Interviewer: The target is ribosomal-protein-alanine acetyltransferase from Loigolactobacillus.

Target sequence: MWKKFKSWYNGLQHLKPVVDFPDQTVTLNGQNFVYRRAVEADVEGLLAVERACYAGTTPWDRFAFLAELRKFDKSLYVVLELDHQIQAFIGCWFTQDESHITNLAVLPKWQNLGMGHFLMASMIQIAQDLPSWCVTLEVRVSNEPAKHLYHRLGFSDQGIKRAYYSANHEDALDMCLPLRQHQPVPKTVSSLS

Starting binder: MDGRSRFQREWRAAVERFLADQEERGLEFEEPEELAAYLKEEYGLSSDDAEFVMLDLFERGAL

Designer: All structures and outcomes here are computed rather than measured.

Interviewer: What happens with aspartate in place of Gly3 and tyrosine in place of Arg4 in the binder?

Designer: Both loop residues originally contact the target's Trp60, and Arg4 also makes a backbone hydrogen bond with its Tyr164. The mutant comes out behind in the prediction, with no reliable pose. Losing glycine's flexibility or arginine's charge may matter, but the effects can't be separated.

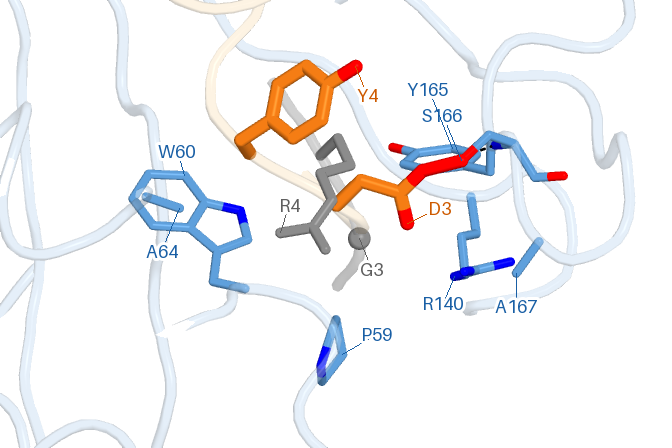
Aspartate in place of Gly3 and tyrosine in place of Arg4 near target Trp60 and Tyr165, with old side chains gray, new ones orange and target residues blue. Only one of the repeated predictions is pictured each time, with dashes for its possible hydrogen bonds; the text goes by what most predictions agree on, which may be fewer bonds.

Interviewer: And isoleucine in place of Leu55?

Designer: Leu55, in the binder's third helix, rests against the target's Trp8, Tyr9, Leu12 and Lys71. Predicted affinity increases, and this mutant becomes the baseline for further mutations. Isoleucine trades target Tyr9 for Ala67 and Arg70, while binder Ser5 loses a backbone hydrogen bond. Branching closer to the backbone may fit this site better.

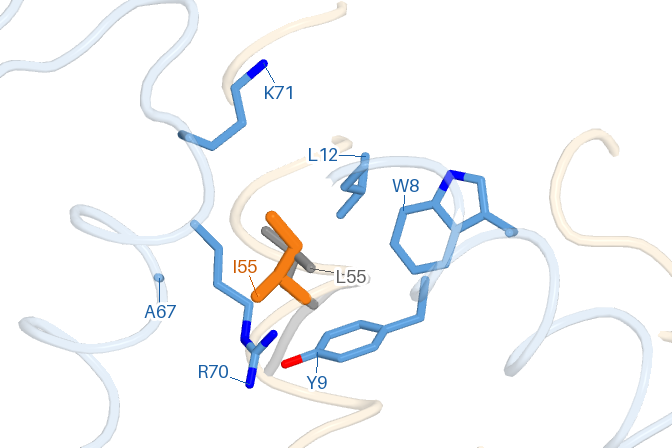
Isoleucine in place of Leu55, among target Trp8, Leu12, Ala67 and Arg70.

Interviewer: What about serine in place of Gly3?

Designer: The glycine only brushes the target's Pro59, Trp60, Thr102 and Tyr165. Predicted affinity is about the same, so glycine stays. Serine grazes target Tyr54 and Asn103 instead, apparently exchanging one marginal arrangement for another.

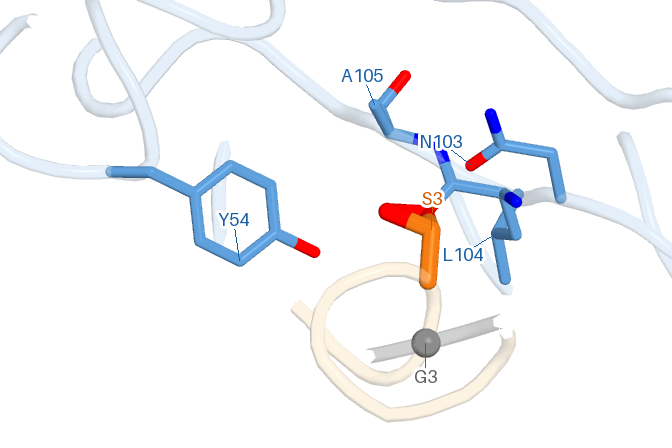
Serine in place of Gly3 near target Tyr54 and Asn103, with the old binder overlaid on the new pose.

Interviewer: Suppose there is tryptophan in place of both Arg9 and Glu51.

Designer: Arg9, in the first helix, lies against the target's Tyr164 and hydrogen-bonds to its backbone. Glu51, in the third, forms a salt bridge with target Lys71. This mutant comes out far behind in the prediction and cannot be placed confidently. Bulky rings replacing charged contacts are a plausible cause, though either mutation could be responsible.

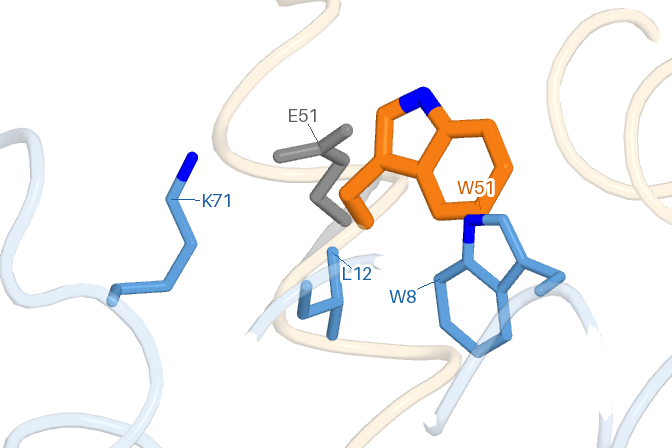
Tryptophan in place of Glu51, overlaid on the earlier pose near target Trp8, Leu12 and Lys71.

Interviewer: How does alanine in place of Arg60 fare?

Designer: Arg60, in the third helix, leans on the target's Phe63. Predicted affinity decreases sharply, and no dependable pose emerges. That modest contact hardly explains so large a drop, so the arginine's charge or length may matter in some other way.

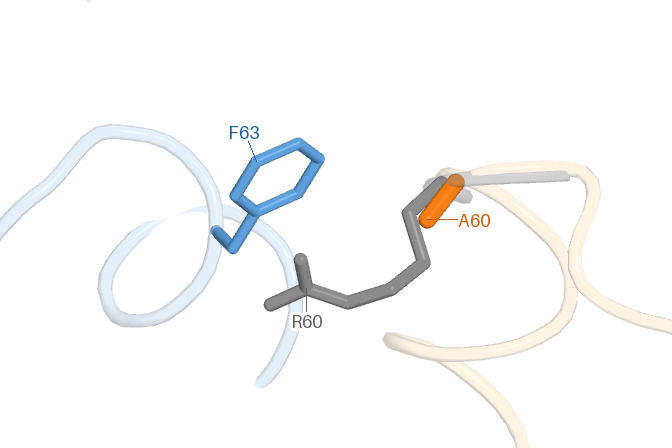
Alanine in place of Arg60, overlaid on the earlier pose beside target Phe63.

Interviewer: What about tyrosine in place of Gln8 together with leucine in place of Glu59?

Designer: Gln8, in the first helix, touches and hydrogen-bonds to the target's Trp60. Glu59, in the third, hydrogen-bonds to target Tyr9 and lies against it, Phe63 and Leu66. The pair comes out ahead in the prediction and joins the baseline.

Tyr8 contacts the target's Trp60 and Ala64 and hydrogen-bonds to the backbone of its Pro59. Leu59 keeps the glutamate's neighbours without the hydrogen bond. Leucine plausibly suits that hydrophobic patch better than a charge does, but neither mutation can take the credit alone.

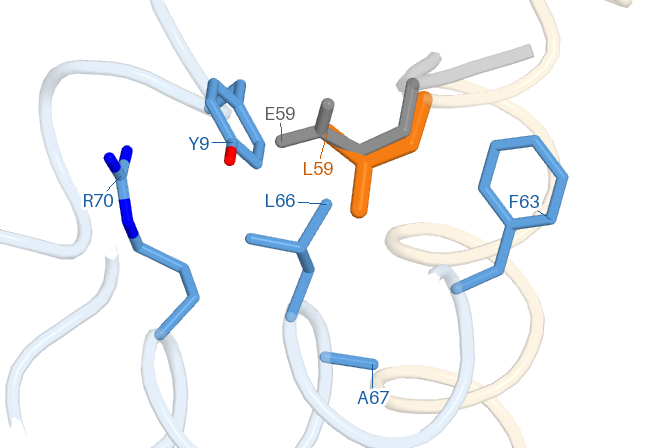
Leucine in place of Glu59, beside target Tyr9, Phe63 and Leu66.

Interviewer: And methionine in place of Phe7?

Designer: Phe7, in the first helix, sits against Trp93 and His100 on the target's strands. The prediction comes out level, and phenylalanine stays. Methionine retains only Trp93, which suggests a flexible hydrophobic chain can stand in for the ring.

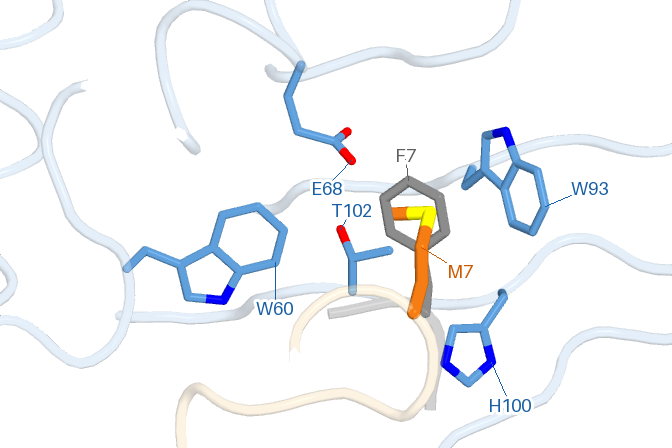
Methionine in place of Phe7, near target Trp93 and His100.

Interviewer: What does tyrosine in place of Arg9 do?

Designer: Arg9 still lies on the target's Tyr164, bonded to its backbone. Predicted affinity hardly moves, so the baseline stands. Tyrosine loses the hydrogen bond but touches target Tyr164 and Tyr165, and binder Arg6 gains contacts. The added packing may offset the loss.

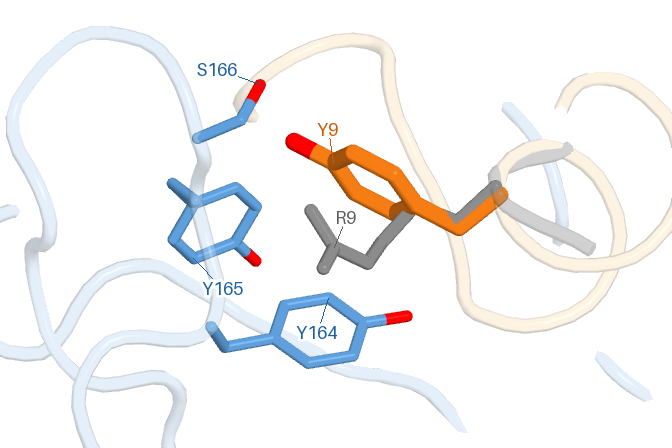
Tyrosine in place of Arg9, beside target Tyr164 and Tyr165.

Interviewer: How about threonine in place of Ile55?

Designer: In this baseline, Ile55 nestles among the target's Trp8, Tyr9, Leu12, Ala67, Arg70 and Lys71. Predicted affinity is essentially unchanged, and isoleucine is kept. Threonine reaches only Tyr9, Ala67 and Arg70 of that group. It branches at the same carbon as isoleucine, so compact shape may count for more than breadth of contact.

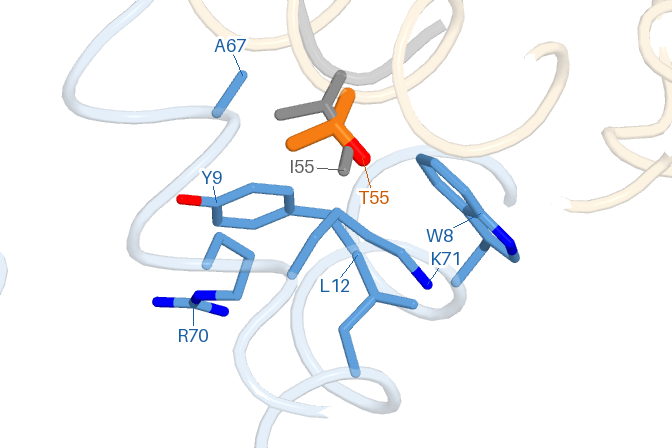
Threonine in place of Ile55, among target Tyr9, Ala67 and Arg70.

Interviewer: Take tryptophan in place of Glu31 and methionine in place of Pro32.

Designer: Glu31, in a loop, forms a salt bridge with the target's Lys4. Pro32 begins the second helix against target Lys4, Phe5 and Trp8. There is a large decrease in predicted affinity. The tryptophan finds no lasting contact, and methionine keeps Phe5 and Trp8 but not Lys4. The lost charge pair, the lost rigidity of proline, or both could explain it.

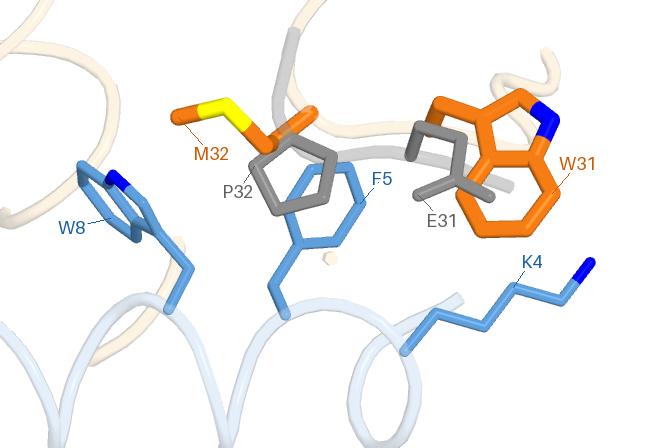
Tryptophan in place of Glu31 and methionine in place of Pro32, near target Lys4, Phe5 and Trp8.

Interviewer: And lysine in place of Phe58?

Designer: From the third helix, Phe58 meets the target's Trp2, Phe5, Lys6 and Tyr9. Lysine comes out behind in the prediction. It keeps Lys6 and Tyr9 but loses Trp2 and Phe5. A positive charge is probably a poor substitute for a ring in an aromatic patch that already holds a lysine.

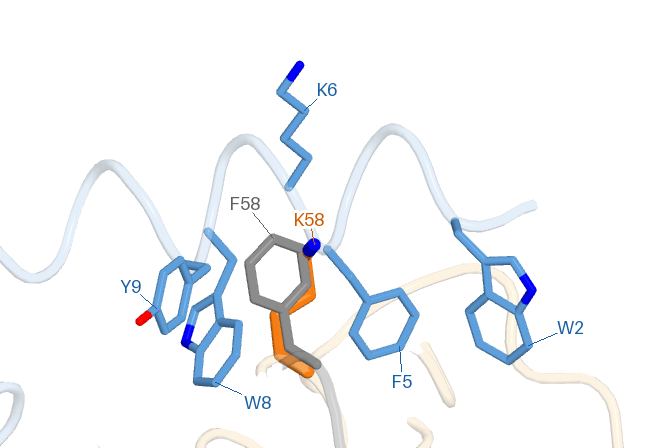
Lysine in place of Phe58, near target Trp2, Phe5, Lys6 and Tyr9.

Interviewer: What happens with histidine in place of Tyr8?

Designer: The binder's Tyr8 touches target Trp60 and Ala64 and bonds to the Pro59 backbone. The mutant is about even in the prediction, so tyrosine remains. Histidine keeps just Trp60, suggesting that a ring there suffices and the hydrogen bond is dispensable.

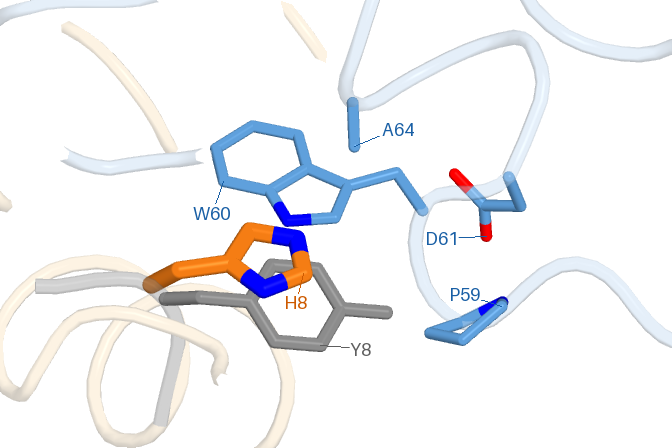
Histidine in place of Tyr8, near target Pro59, Trp60 and Ala64.

Interviewer: What about leucine in place of Ser5, combined with alanine in place of Arg60?

Designer: Ser5, in the opening loop, contacts the target's His100 and Thr102, while Arg60 now only grazes its Phe63. Predicted affinity decreases greatly. The binder shifts, Leu5 just skims target Trp60, Ala60 has no stable partner, and binder Arg6 loses its salt bridge to target Glu98. The alanine was very costly alone on an earlier baseline, so leucine need not be to blame.

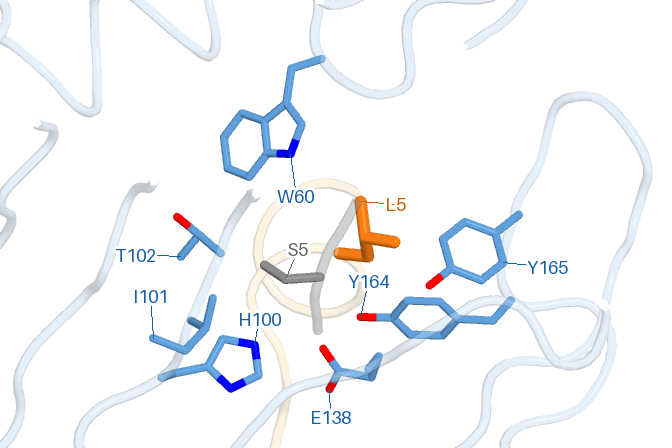
Leucine in place of Ser5, near target Trp60, His100 and Thr102.

Interviewer: And arginine in place of Phe7, with tyrosine in place of Leu59?

Designer: Phe7 rests on the target's Trp93 and His100, and Leu59 on its Tyr9, Phe63 and Leu66. The prediction puts this mutant behind. Arg7 touches target Trp93 and Thr102, while Tyr59 keeps leucine's neighbours and adds hydrogen bonds to target Tyr9 and Glu40. Shielding polar groups from water may cost more than those bonds repay, though neither mutation is isolated.

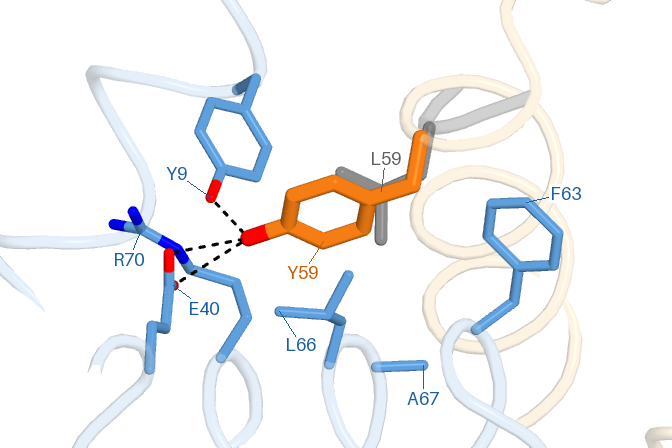
Tyrosine in place of Leu59, near target Tyr9, Glu40, Phe63 and Leu66.

Interviewer: How does tryptophan in place of Asp2 fare?

Designer: Asp2, in the opening loop, has a salt bridge with the target's Arg140 and a backbone hydrogen bond with its Tyr54. Predicted affinity holds roughly steady, and aspartate stays. Tryptophan gives up both and lies against Tyr54, while binder Arg60 gains a salt bridge with target Asp61. The changes may cancel, or this end of the loop may contribute little.

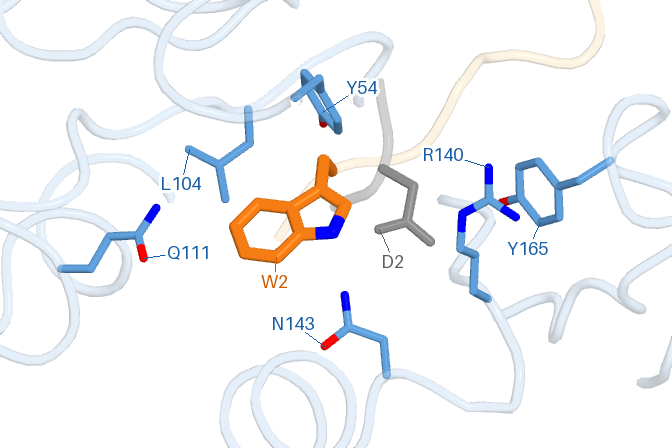
Tryptophan in place of Asp2, near target Tyr54 and Arg140.

Interviewer: And tryptophan in place of Ile55?

Designer: Ile55 sits between the target's Trp8, Tyr9 and Leu12 and its Ala67, Arg70 and Lys71. The mutant comes out far behind in the prediction, without a trustworthy pose. A site that accepts leucine, isoleucine and threonine probably lacks room for so large a ring system.

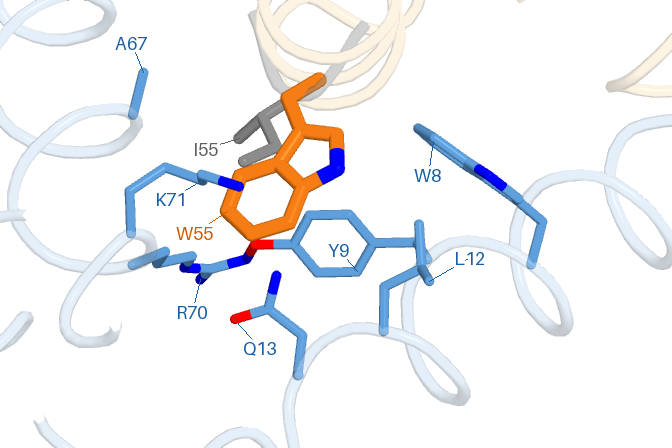
Tryptophan in place of Ile55, overlaid on the earlier pose among target Trp8, Leu12, Ala67 and Lys71.

Interviewer: What about valine in place of Asp56?

Designer: Asp56, in the third helix, has only glancing contact with the target's Phe63. Predicted affinity increases, and valine enters the baseline. It merely brushes target Phe63 and Ala67, and some contacts elsewhere disappear, so contacts don't explain the gain. Removing a charge beside a hydrophobic surface may help.

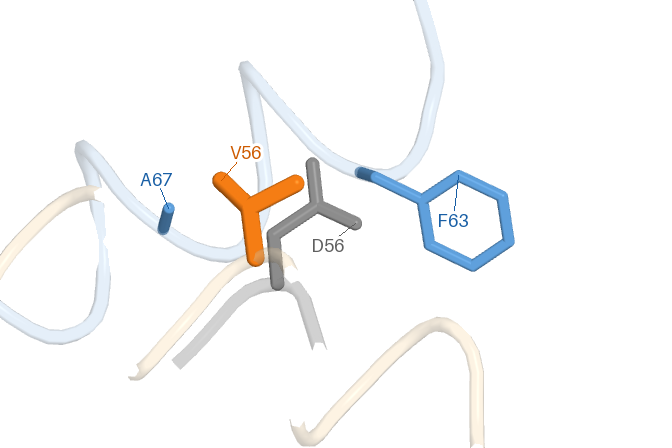
Valine in place of Asp56, near target Phe63 and Ala67.

Interviewer: And asparagine in place of Glu42?

Designer: Glu42, in the second helix, makes no consistent contact with the target. The prediction is about level, so glutamate stays. Asparagine makes none either, although binder Phe29 picks up target Phe5. The position is probably too remote to matter much.

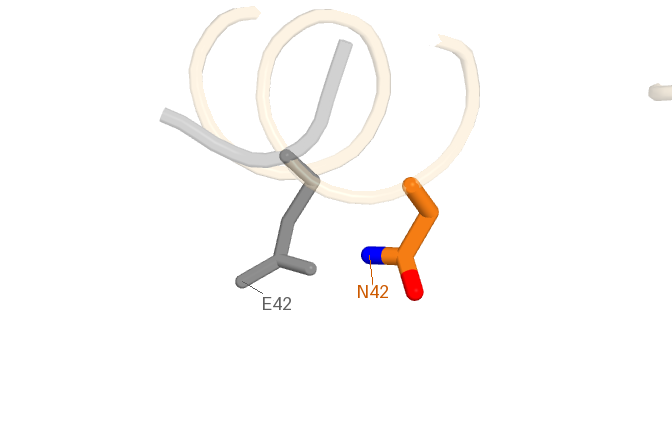
Asparagine in place of Glu42, with no target residue close enough to show.

Interviewer: Which design is best overall?

Designer: The one with tyrosine in place of Gln8, isoleucine in place of Leu55, valine in place of Asp56 and leucine in place of Glu59. It comes out far ahead of the start in the prediction, with a confidently modelled interface.

Its sequence is: MDGRSRFYREWRAAVERFLADQEERGLEFEEPEELAAYLKEEYGLSSDDAEFVMIVLFLRGAL

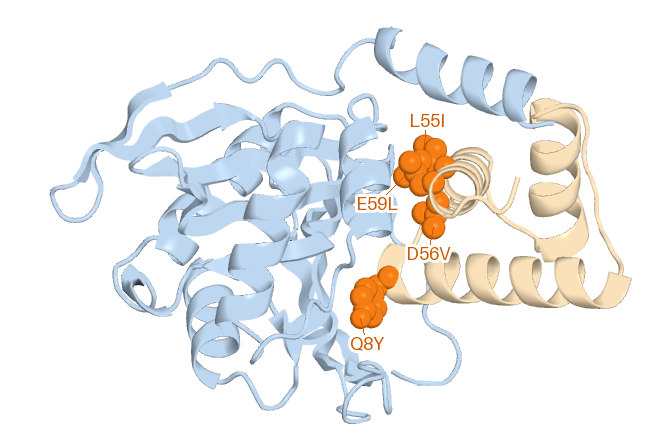
The whole final complex, with the target pale blue, the binder pale orange and side chains that differ from the start as orange spheres.

Interviewer: So what does this target want from a binder?

Designer: The predictions favor a hydrophobic face on the binder's third helix, set against the target's helices. That means a compact, branched residue at 55, phenylalanine at 58 for the target's Trp2, Phe5 and Tyr9, and valine over aspartate at 56. Leucine at 59, beside target Phe63 and Leu66, is favored together with a ring at 8, against target Trp60. At binder position 7, either phenylalanine or methionine serves against target Trp93.

Around that face, the best model keeps salt bridges from binder Glu31, Asp48 and Glu51 to target Lys4, Lys74 and Lys71 respectively, and from binder Arg6 to target Glu98 and Glu138, though none of those binder residues is mutated alone. Binder positions 2 and 42 appear tolerant, and position 9 accepts tyrosine.

The predictions argue against great bulk at 55, lysine at 58 and trimming Arg60 to alanine, however light its contact looks. They also disfavor the paired mutations at 3 and 4, 9 and 51, 31 and 32, and 7 and 59, where each mutation's share of the loss remains unknown.